# Mutating a minibinder against Bordetella BtrW

The target is the Bordetella serine/threonine-protein kinase BtrW: MSSKTDTLELSVTATTATDALYWLEHIALRDRWSARLRFTLTLCADEALNNIVSHAFTPGHPAAIHLTLRQTRREVSLHIADNGAAYDPTQALSPPLARSLDDAQPGGHGLRLMRHFMHALSYQRRDGWNHLTLTSHSAPES

The starting design is a 65-residue minibinder: MRRFPGTREEAAEAIELLMEDYGDSPDEFRERQARNGLPPIDSPEEKEALKAILTQVLERKLDRR

Computed backbone of the complex, before any changes:
Amino acid sequence: MSSKTDTLELSVTATTATDALYWLEHIALRDRWSARLRFTLTLCADEALNNIVSHAFTPGHPAAIHLTLRQTRREVSLHIADNGAAYDPTQALSPPLARSLDDAQPGGHGLRLMRHFMHALSYQRRDGWNHLTLTSHSAPES
Amino acid sequence: MRRFPGTREEAAEAIELLMEDYGDSPDEFRERQARNGLPPIDSPEEKEALKAILTQVLERKLDRR
Repeated sequence: MSSKTDTLELSVTATTATDALYWLEHIALRDRWSARLRFTLTLCADEALNNIVSHAFTPGHPAAIHLTLRQTRREVSLHIADNGAAYDPTQALSPPLARSLDDAQPGGHGLRLMRHFMHALSYQRRDGWNHLTLTSHSAPES
Repeated sequence: MRRFPGTREEAAEAIELLMEDYGDSPDEFRERQARNGLPPIDSPEEKEALKAILTQVLERKLDRR
């Protein structure tokens, strides 16, 4: 059984999410990800990273985001660690989908999409870092 | 240089691809939703609502580029 690990360390800047997505798209091309895997993981990573950048940091603090991508034959997981303020995105309430449209709320859907399209989503705060893991069962084609 | 989510046409194709989960494995999709703390999706109306949310999110990303 083969596995791969890729890492990226980022500072928090205006281009943090964009840089991470270029890194993911490079891996998707290199490893011949299915269109479904590529789009779902990139979408969910973009939502997660923009949430982290907008919530976890204030100007003037040293800020870092570490990405770890692990791939096996059956599973891809993206681990996103940040040293910002504690923020658990998995604690948000997600009312029934039809009720959300009745409320006509235009924003705040990133967590809902992650919950719908990732096989698993988990959060832990440890040693001053937030740790968010997005897991998909869509294996890369080879 | 093309940024996520690609062209508007590519985003539309991806939306259809992601929504295929409902057609292919509705029980497995429901189990994933429960695991991730979502209420179940049990109706065509709820499927259309999810598609509308996905479309809205991607259109905002296309507009911000």

The site is mostly helical. On the target, Phe39, Leu43, Leu113 and Phe117 offer hydrophobic surface, bordered by acidic Asp46 and Glu47, basic Arg36, Arg38, Arg112 and Arg115, and several histidines.

All structures and binding outcomes here are computed predictions, not assay results. Each mutant is compared with the parent sequence, meaning the best design so far.

## L18F and K61P

The predicted call for L18F with K61P is greatly weakened binding, with no reliable pose. In the parent, binder Leu18 rests against target Phe39 and Phe117, while binder Lys61 forms salt bridges with target Asp46 and Glu47. Phenylalanine may crowd the former spot, and proline both removes the charge and tends to break helices.

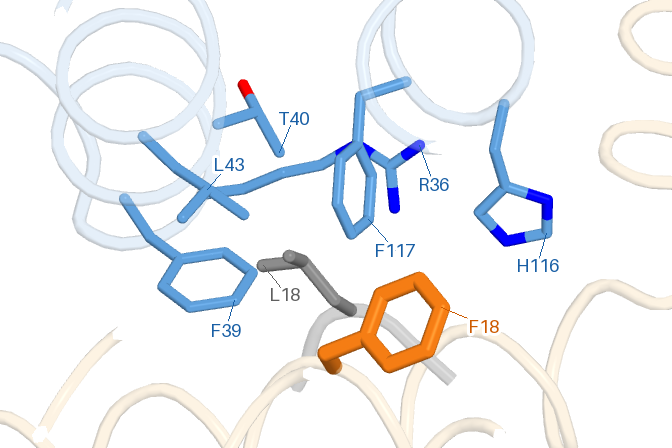
L18F near target Phe39 and Phe117, with the old side chain gray, the new one orange and target residues blue. Each close-up shows one of several predicted models, with close polar atoms joined by dashes; the text follows the consensus of the predictions, so the two can differ.

## L17G, V57L and R60E

With L17G, V57L and R60E, predicted binding diminishes. Binder Gly17 only grazes target Arg36, where leucine offered packing and a backbone hydrogen bond. Binder residue 57 moves from target Leu113 to Glu47, a poorer partner for a hydrophobic group. The binder's Glu60 remains peripheral, and its Gln56 loses a hydrogen bond to target His109.

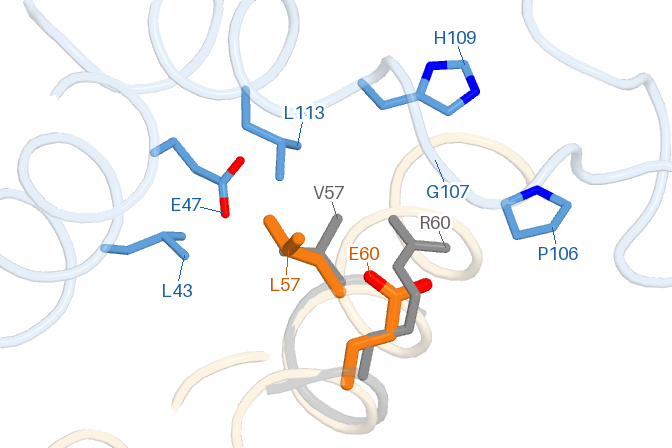
V57L and R60E near target Glu47, His109 and Leu113.

## L38K, I41K, E46F and I53T

Versus the parent, L38K, I41K, E46F and I53T together are predicted to bind far worse, without a dependable pose. Binder Leu38 had leaned on target Arg115 and His116, Ile41 on target Leu97 and His116, and Ile53 on target His109. Lysines near this basic edge could be repelled, though no mutation is isolated.

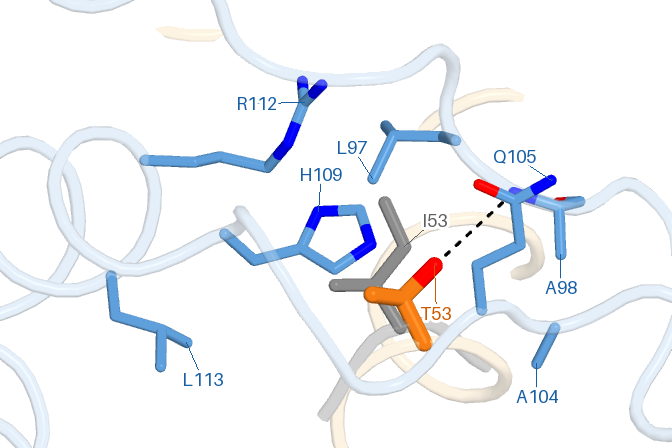
I53T near target His109, Arg112 and Leu113.

## R3F, L50R and K61A

Think of R3F, L50R and K61A as a large predicted downgrade, with the pose unresolved. Binder Arg3 contributed little contact, but L50R introduces charge where leucine met target Leu97, His116 and Phe117. K61A also removes the partner of target Asp46 and Glu47. Either could be costly.

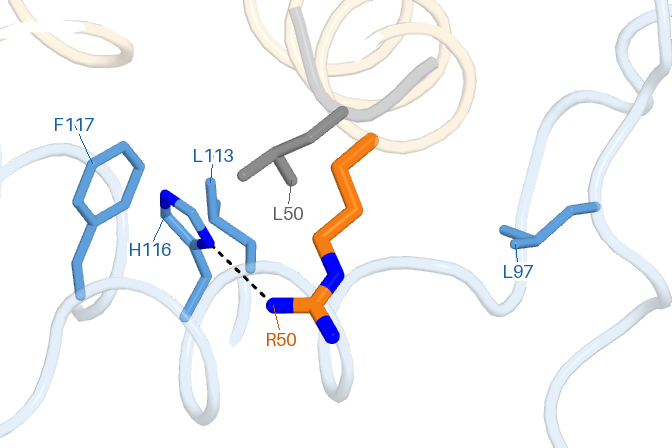
L50R near target Leu97, His116 and Phe117.

## F4W, L38F, V57L and R60F

The F4W, L38F, V57L and R60F variant shows poorer predicted binding. Binder Trp4 keeps phenylalanine's partners, target Leu21, Phe39, Thr42 and Leu43, and binder Phe38 adds target Arg112. However, binder Leu57 trades target Leu113 for Leu43, Phe60 finds no stable partner, and Leu17 leaves target Ala35 and Arg36. The added bulk seems to rearrange packing without improving it.

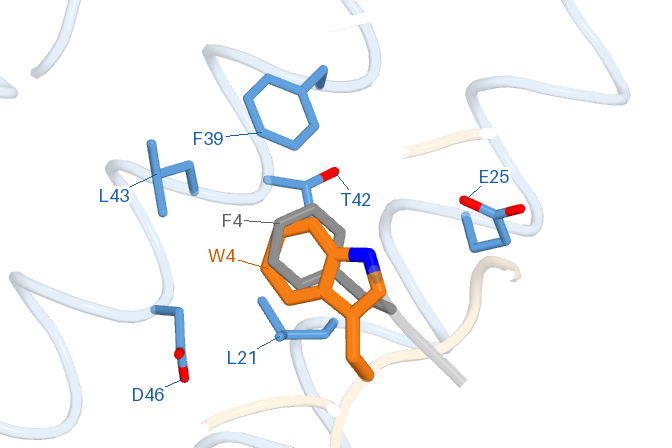
F4W near target Leu21, Phe39, Thr42 and Leu43.

## F4K, G37K, L50Y and K61R

For F4K, G37K, L50Y and K61R, the computed call is much weaker binding, and no trustworthy pose emerges. F4K replaces a well-packed binder ring with a charge, while L50Y enlarges the residue facing target His116 and Phe117. Both look more disruptive than the charge-preserving K61R or changing the noncontacting Gly37.

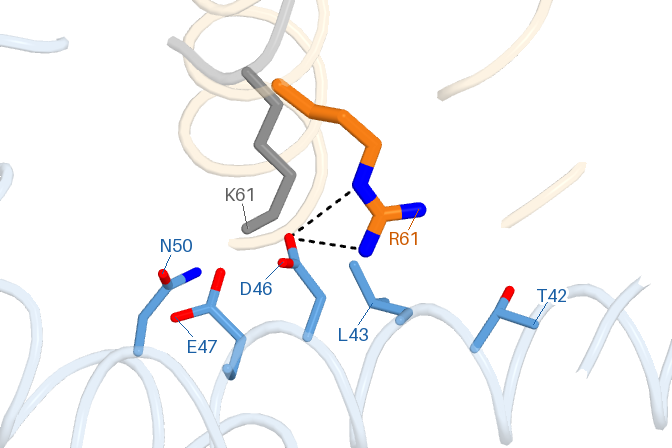
K61R near target Asp46 and Glu47.

## P5S and L18V

Mutant P5S with L18V has sharply diminished predicted binding and an uncertain pose. Both original binder residues touched target Phe39. With larger and smaller replacements now appearing in poorer mutants, leucine may fit position 18 particularly well, although neither was tried alone.

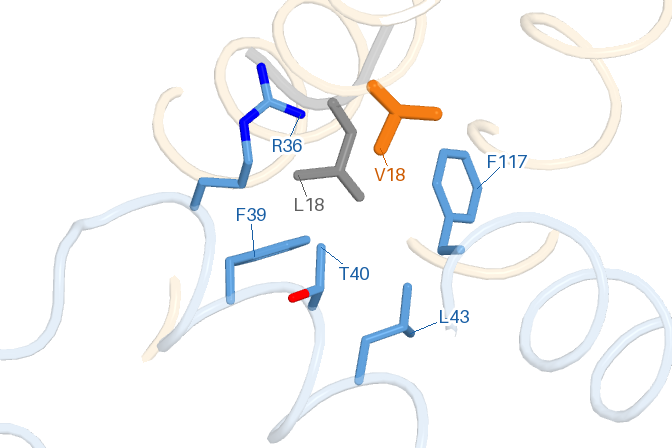
L18V, laid onto the earlier design's pose, near target Phe39 and Phe117.

## G23D, I41V, D42S and I53E

Against the parent, G23D, I41V, D42S and I53E are expected to bind better, and all are carried forward. Binder Ile53 lay against target His109, whereas Glu53 forms a salt bridge with target Arg112. The pose shifts, and binder Glu10 now pairs with target Arg38 and touches Phe39. The other mutated residues make no lasting contact, so matching acids to the target's arginines is a plausible explanation.

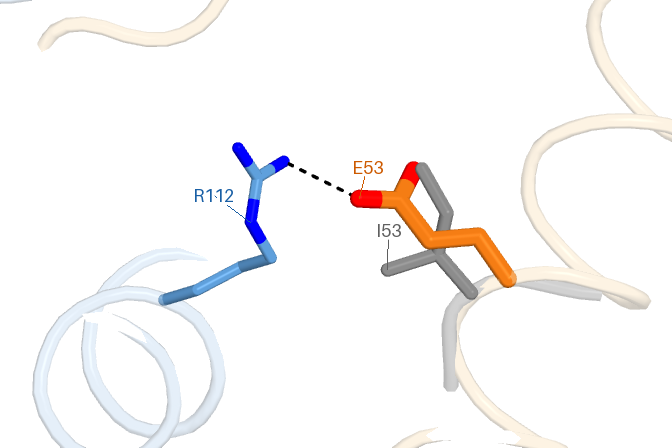
I53E beside target Arg112, with the old binder laid onto the new pose.

## R2E, E10D, L50F and E53S

Consider R2E, E10D, L50F and E53S a major downgrade to predicted binding. As the pose shifts, the shorter binder Asp10 loses the salt bridge to target Arg38, and Ser53 loses the one to target Arg112. Binder Glu2 stays marginal, and Phe50's added contact with target Leu113 apparently cannot compensate.

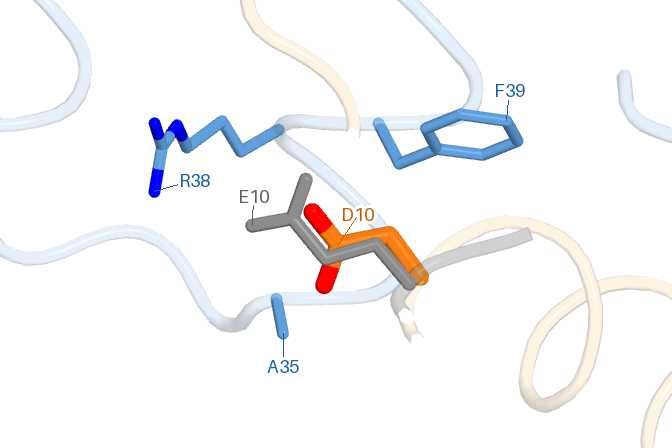
E10D near target Ala35, Arg38 and Phe39.

## E10R and R35V

The E10R and R35V variant shows far poorer modelled binding. Binder Arg10 finds target Glu25 but sits close to the like-charged Arg38, and binder Val35 loses arginine's hydrogen bond to the backbone of target His119. The pose shifts, taking binder Phe4 off target Phe39, Thr42 and Leu43. A new salt bridge seems insufficient to offset these losses.

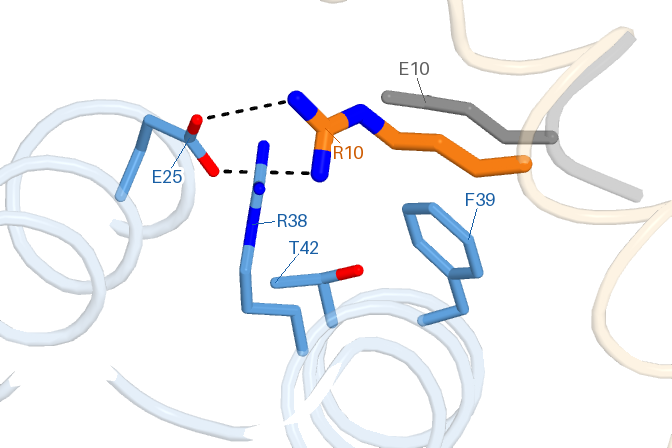
E10R near target Glu25 and Arg38, with the old binder laid onto the new pose.

## A14S and L38F

The prediction for A14S with L38F is strongly weakened binding. Binder Ser14 still touches target Phe39, but brings a hydroxyl to a hydrophobic surface. Binder Phe38 reaches target Leu93 and Arg112 while leaving His116, as do binder Arg32 and Leu54. Loosening around that histidine may contribute.

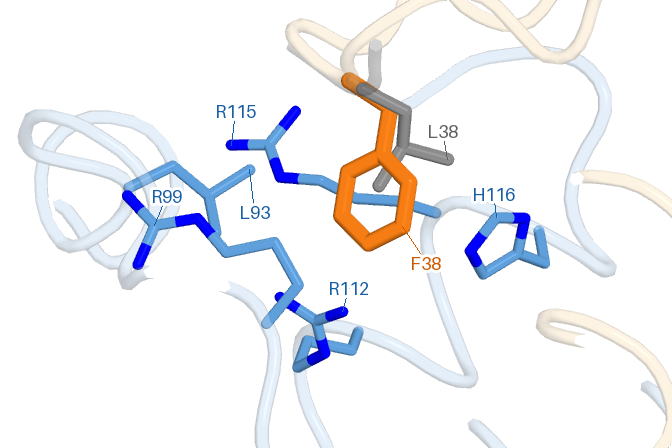
L38F near target Leu93, Arg112, Arg115 and His116.

## L17G and V57L

With L17G and V57L, predicted binding is enhanced, and both join the parent. Binder Gly17 exchanges packing on target Arg36 for a backbone hydrogen bond. Binder Leu57 retains target His109 and Leu113 and adds Arg112. The same pair fared worse alongside R60E in the starting design, where Leu57 faced target Glu47, so its value appears to depend on context.

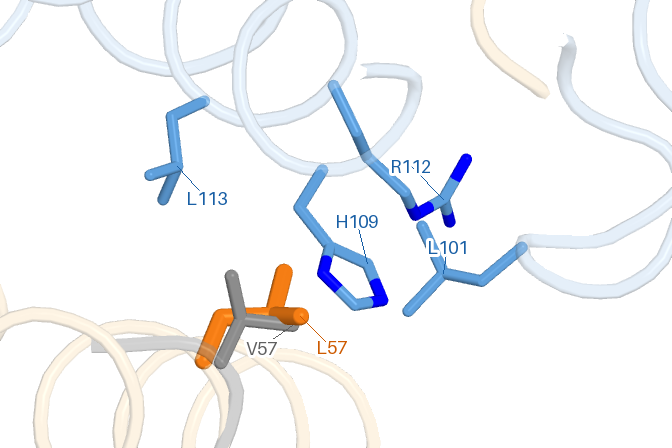
V57L near target His109, Arg112 and Leu113.

## N36S, L57M, L58Y and K61R

Relative to the parent, N36S, L57M, L58Y and K61R are computed to bind far worse, in a shifted pose. Binder Ser36 loses asparagine's hydrogen bonds to the backbone of target Arg115 and Met118. Binder Met57 leaves target His109 and Arg112, and Tyr58 keeps target Phe39 but loses Leu43, Leu113 and Phe117. Binder Arg61 preserves the salt bridges, pointing suspicion toward the other mutations.

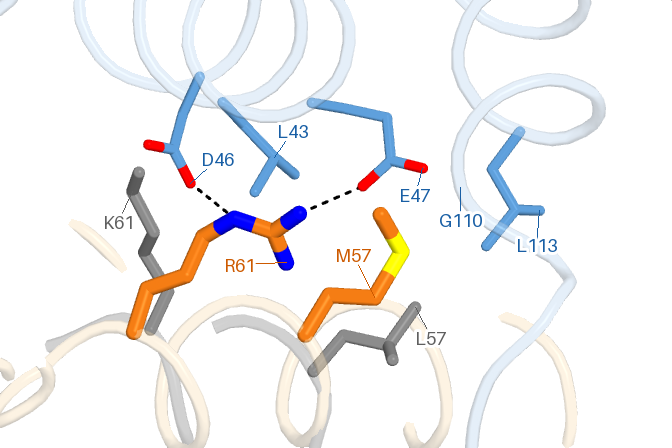
K61R and L57M near target Asp46, Glu47 and Leu113, with the old binder laid onto the new pose.

## F4M, P5G and L38Q

Think of F4M, P5G and L38Q as a steep predicted downgrade. Binder Met4 keeps target Leu21 but loses Tyr22, Glu25 and Thr42, while Gly5 gives up most of proline's contact around target Phe39. Binder Gln38 gains hydrogen bonds to target Arg112 and His116, which seemingly cannot make up for the thinner packing.

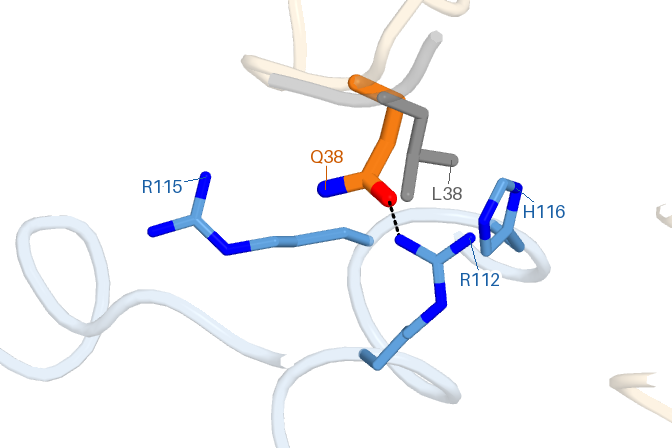
L38Q near target Arg112, Arg115 and His116.

## F4L, R35Y, L38E and E53A

The F4L, R35Y, L38E and E53A variant shows poorer predicted binding. Binder Glu38 forms salt bridges with target Arg112 and Arg115, but Ala53 gives up its own bridge to the former. Binder Tyr35 touches target Ala120 instead of bonding to the His119 backbone, and binder Leu4 covers less than phenylalanine. Any benefit from Glu38 appears outweighed.

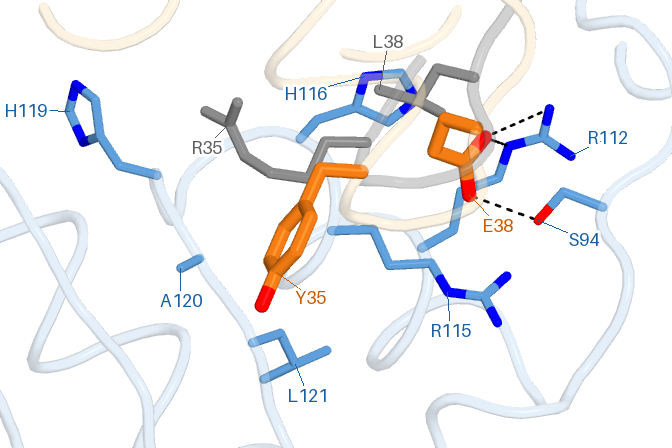
L38E and R35Y near target Arg112, Arg115, His119 and Ala120.

## E13W, G17Q, R35Q and R65N

For E13W, G17Q, R35Q and R65N, the modelled call is much weaker binding, in a different pose. Binder Trp13 gains packing on target Arg36 and Thr40. Meanwhile, binder Gln17 loses the hydrogen bond to target Arg36, Gln35 loses the one to target His119, and Asn65 loses the salt bridge to target Asp46. These polar links may have helped orient the binder.

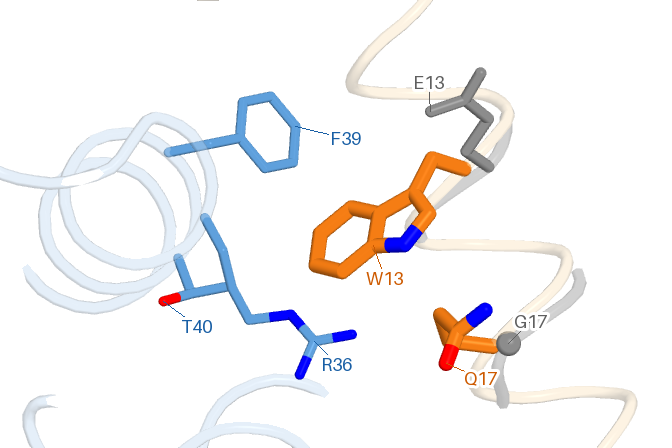
E13W and G17Q near target Arg36, Phe39 and Thr40, with the old binder laid onto the new pose.

## P5Q, R32V and R60E

Mutant P5Q, R32V and R60E has enhanced predicted binding and becomes the parent. Binder Val32 gives up hydrogen bonds to target His116 and His119 but still rests on the latter, and it removes a positive charge near target Arg36. Binder Glu60, like arginine, hydrogen-bonds to target His109. Binder Gln5 loses proline's contacts, while Phe4 returns to target Phe39 and Leu43. Less repulsion and repacking may both help, but the contacts do not settle it.

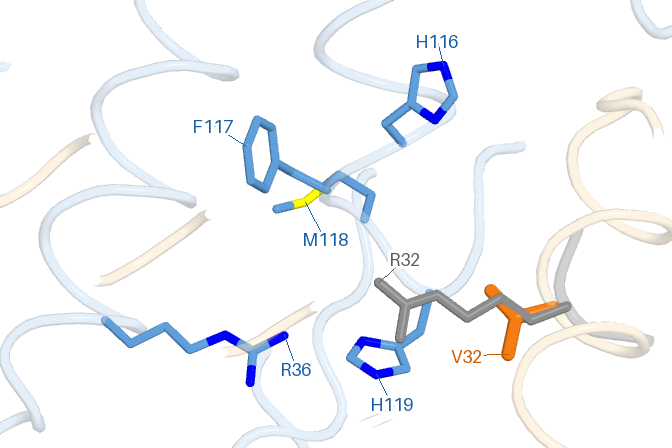
R32V near target Arg36, His116 and His119.

## What BtrW wants from a binder

The best design carries P5Q, L17G, G23D, R32V, I41V, D42S, I53E, V57L and R60E. It is predicted to bind far better than the start, with a confidently modelled interface.

Its sequence is: MRRFQGTREEAAEAIEGLMEDYDDSPDEFREVQARNGLPPVSSPEEKEALKAELTQLLEEKLDRR

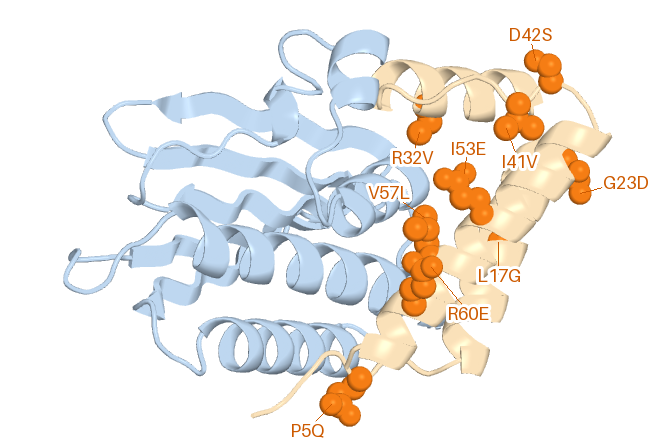
The final complex, with the target pale blue, the binder pale orange and side chains that differ from the start as orange spheres.

The predictions favor well-fitted hydrophobic side chains. Binder Phe4, Ala14, Leu18 and Leu58 cover the target patch around Phe39, Leu43 and Phe117. Binder Leu38, Leu50 and Leu54 meet target His116, and binder Leu57 meets target Leu113.

Around this core, they favor complementary charges: binder Glu10, Asp21 and Glu53 opposite target Arg38, Arg36 and Arg112, respectively, and binder Lys61 and Arg64 by the target's Asp46 and Glu47 patch. Binder Arg35 and Asn36 supply hydrogen bonds to the target backbone at Arg115, Met118 and His119.

Since mutations always came in groups, the cautions are inferences. The predictions argue against positive charges beside the target's arginines, polar or bulkier replacements in the binder's hydrophobic contacts, and trading established salt bridges or backbone hydrogen bonds for extra contact elsewhere.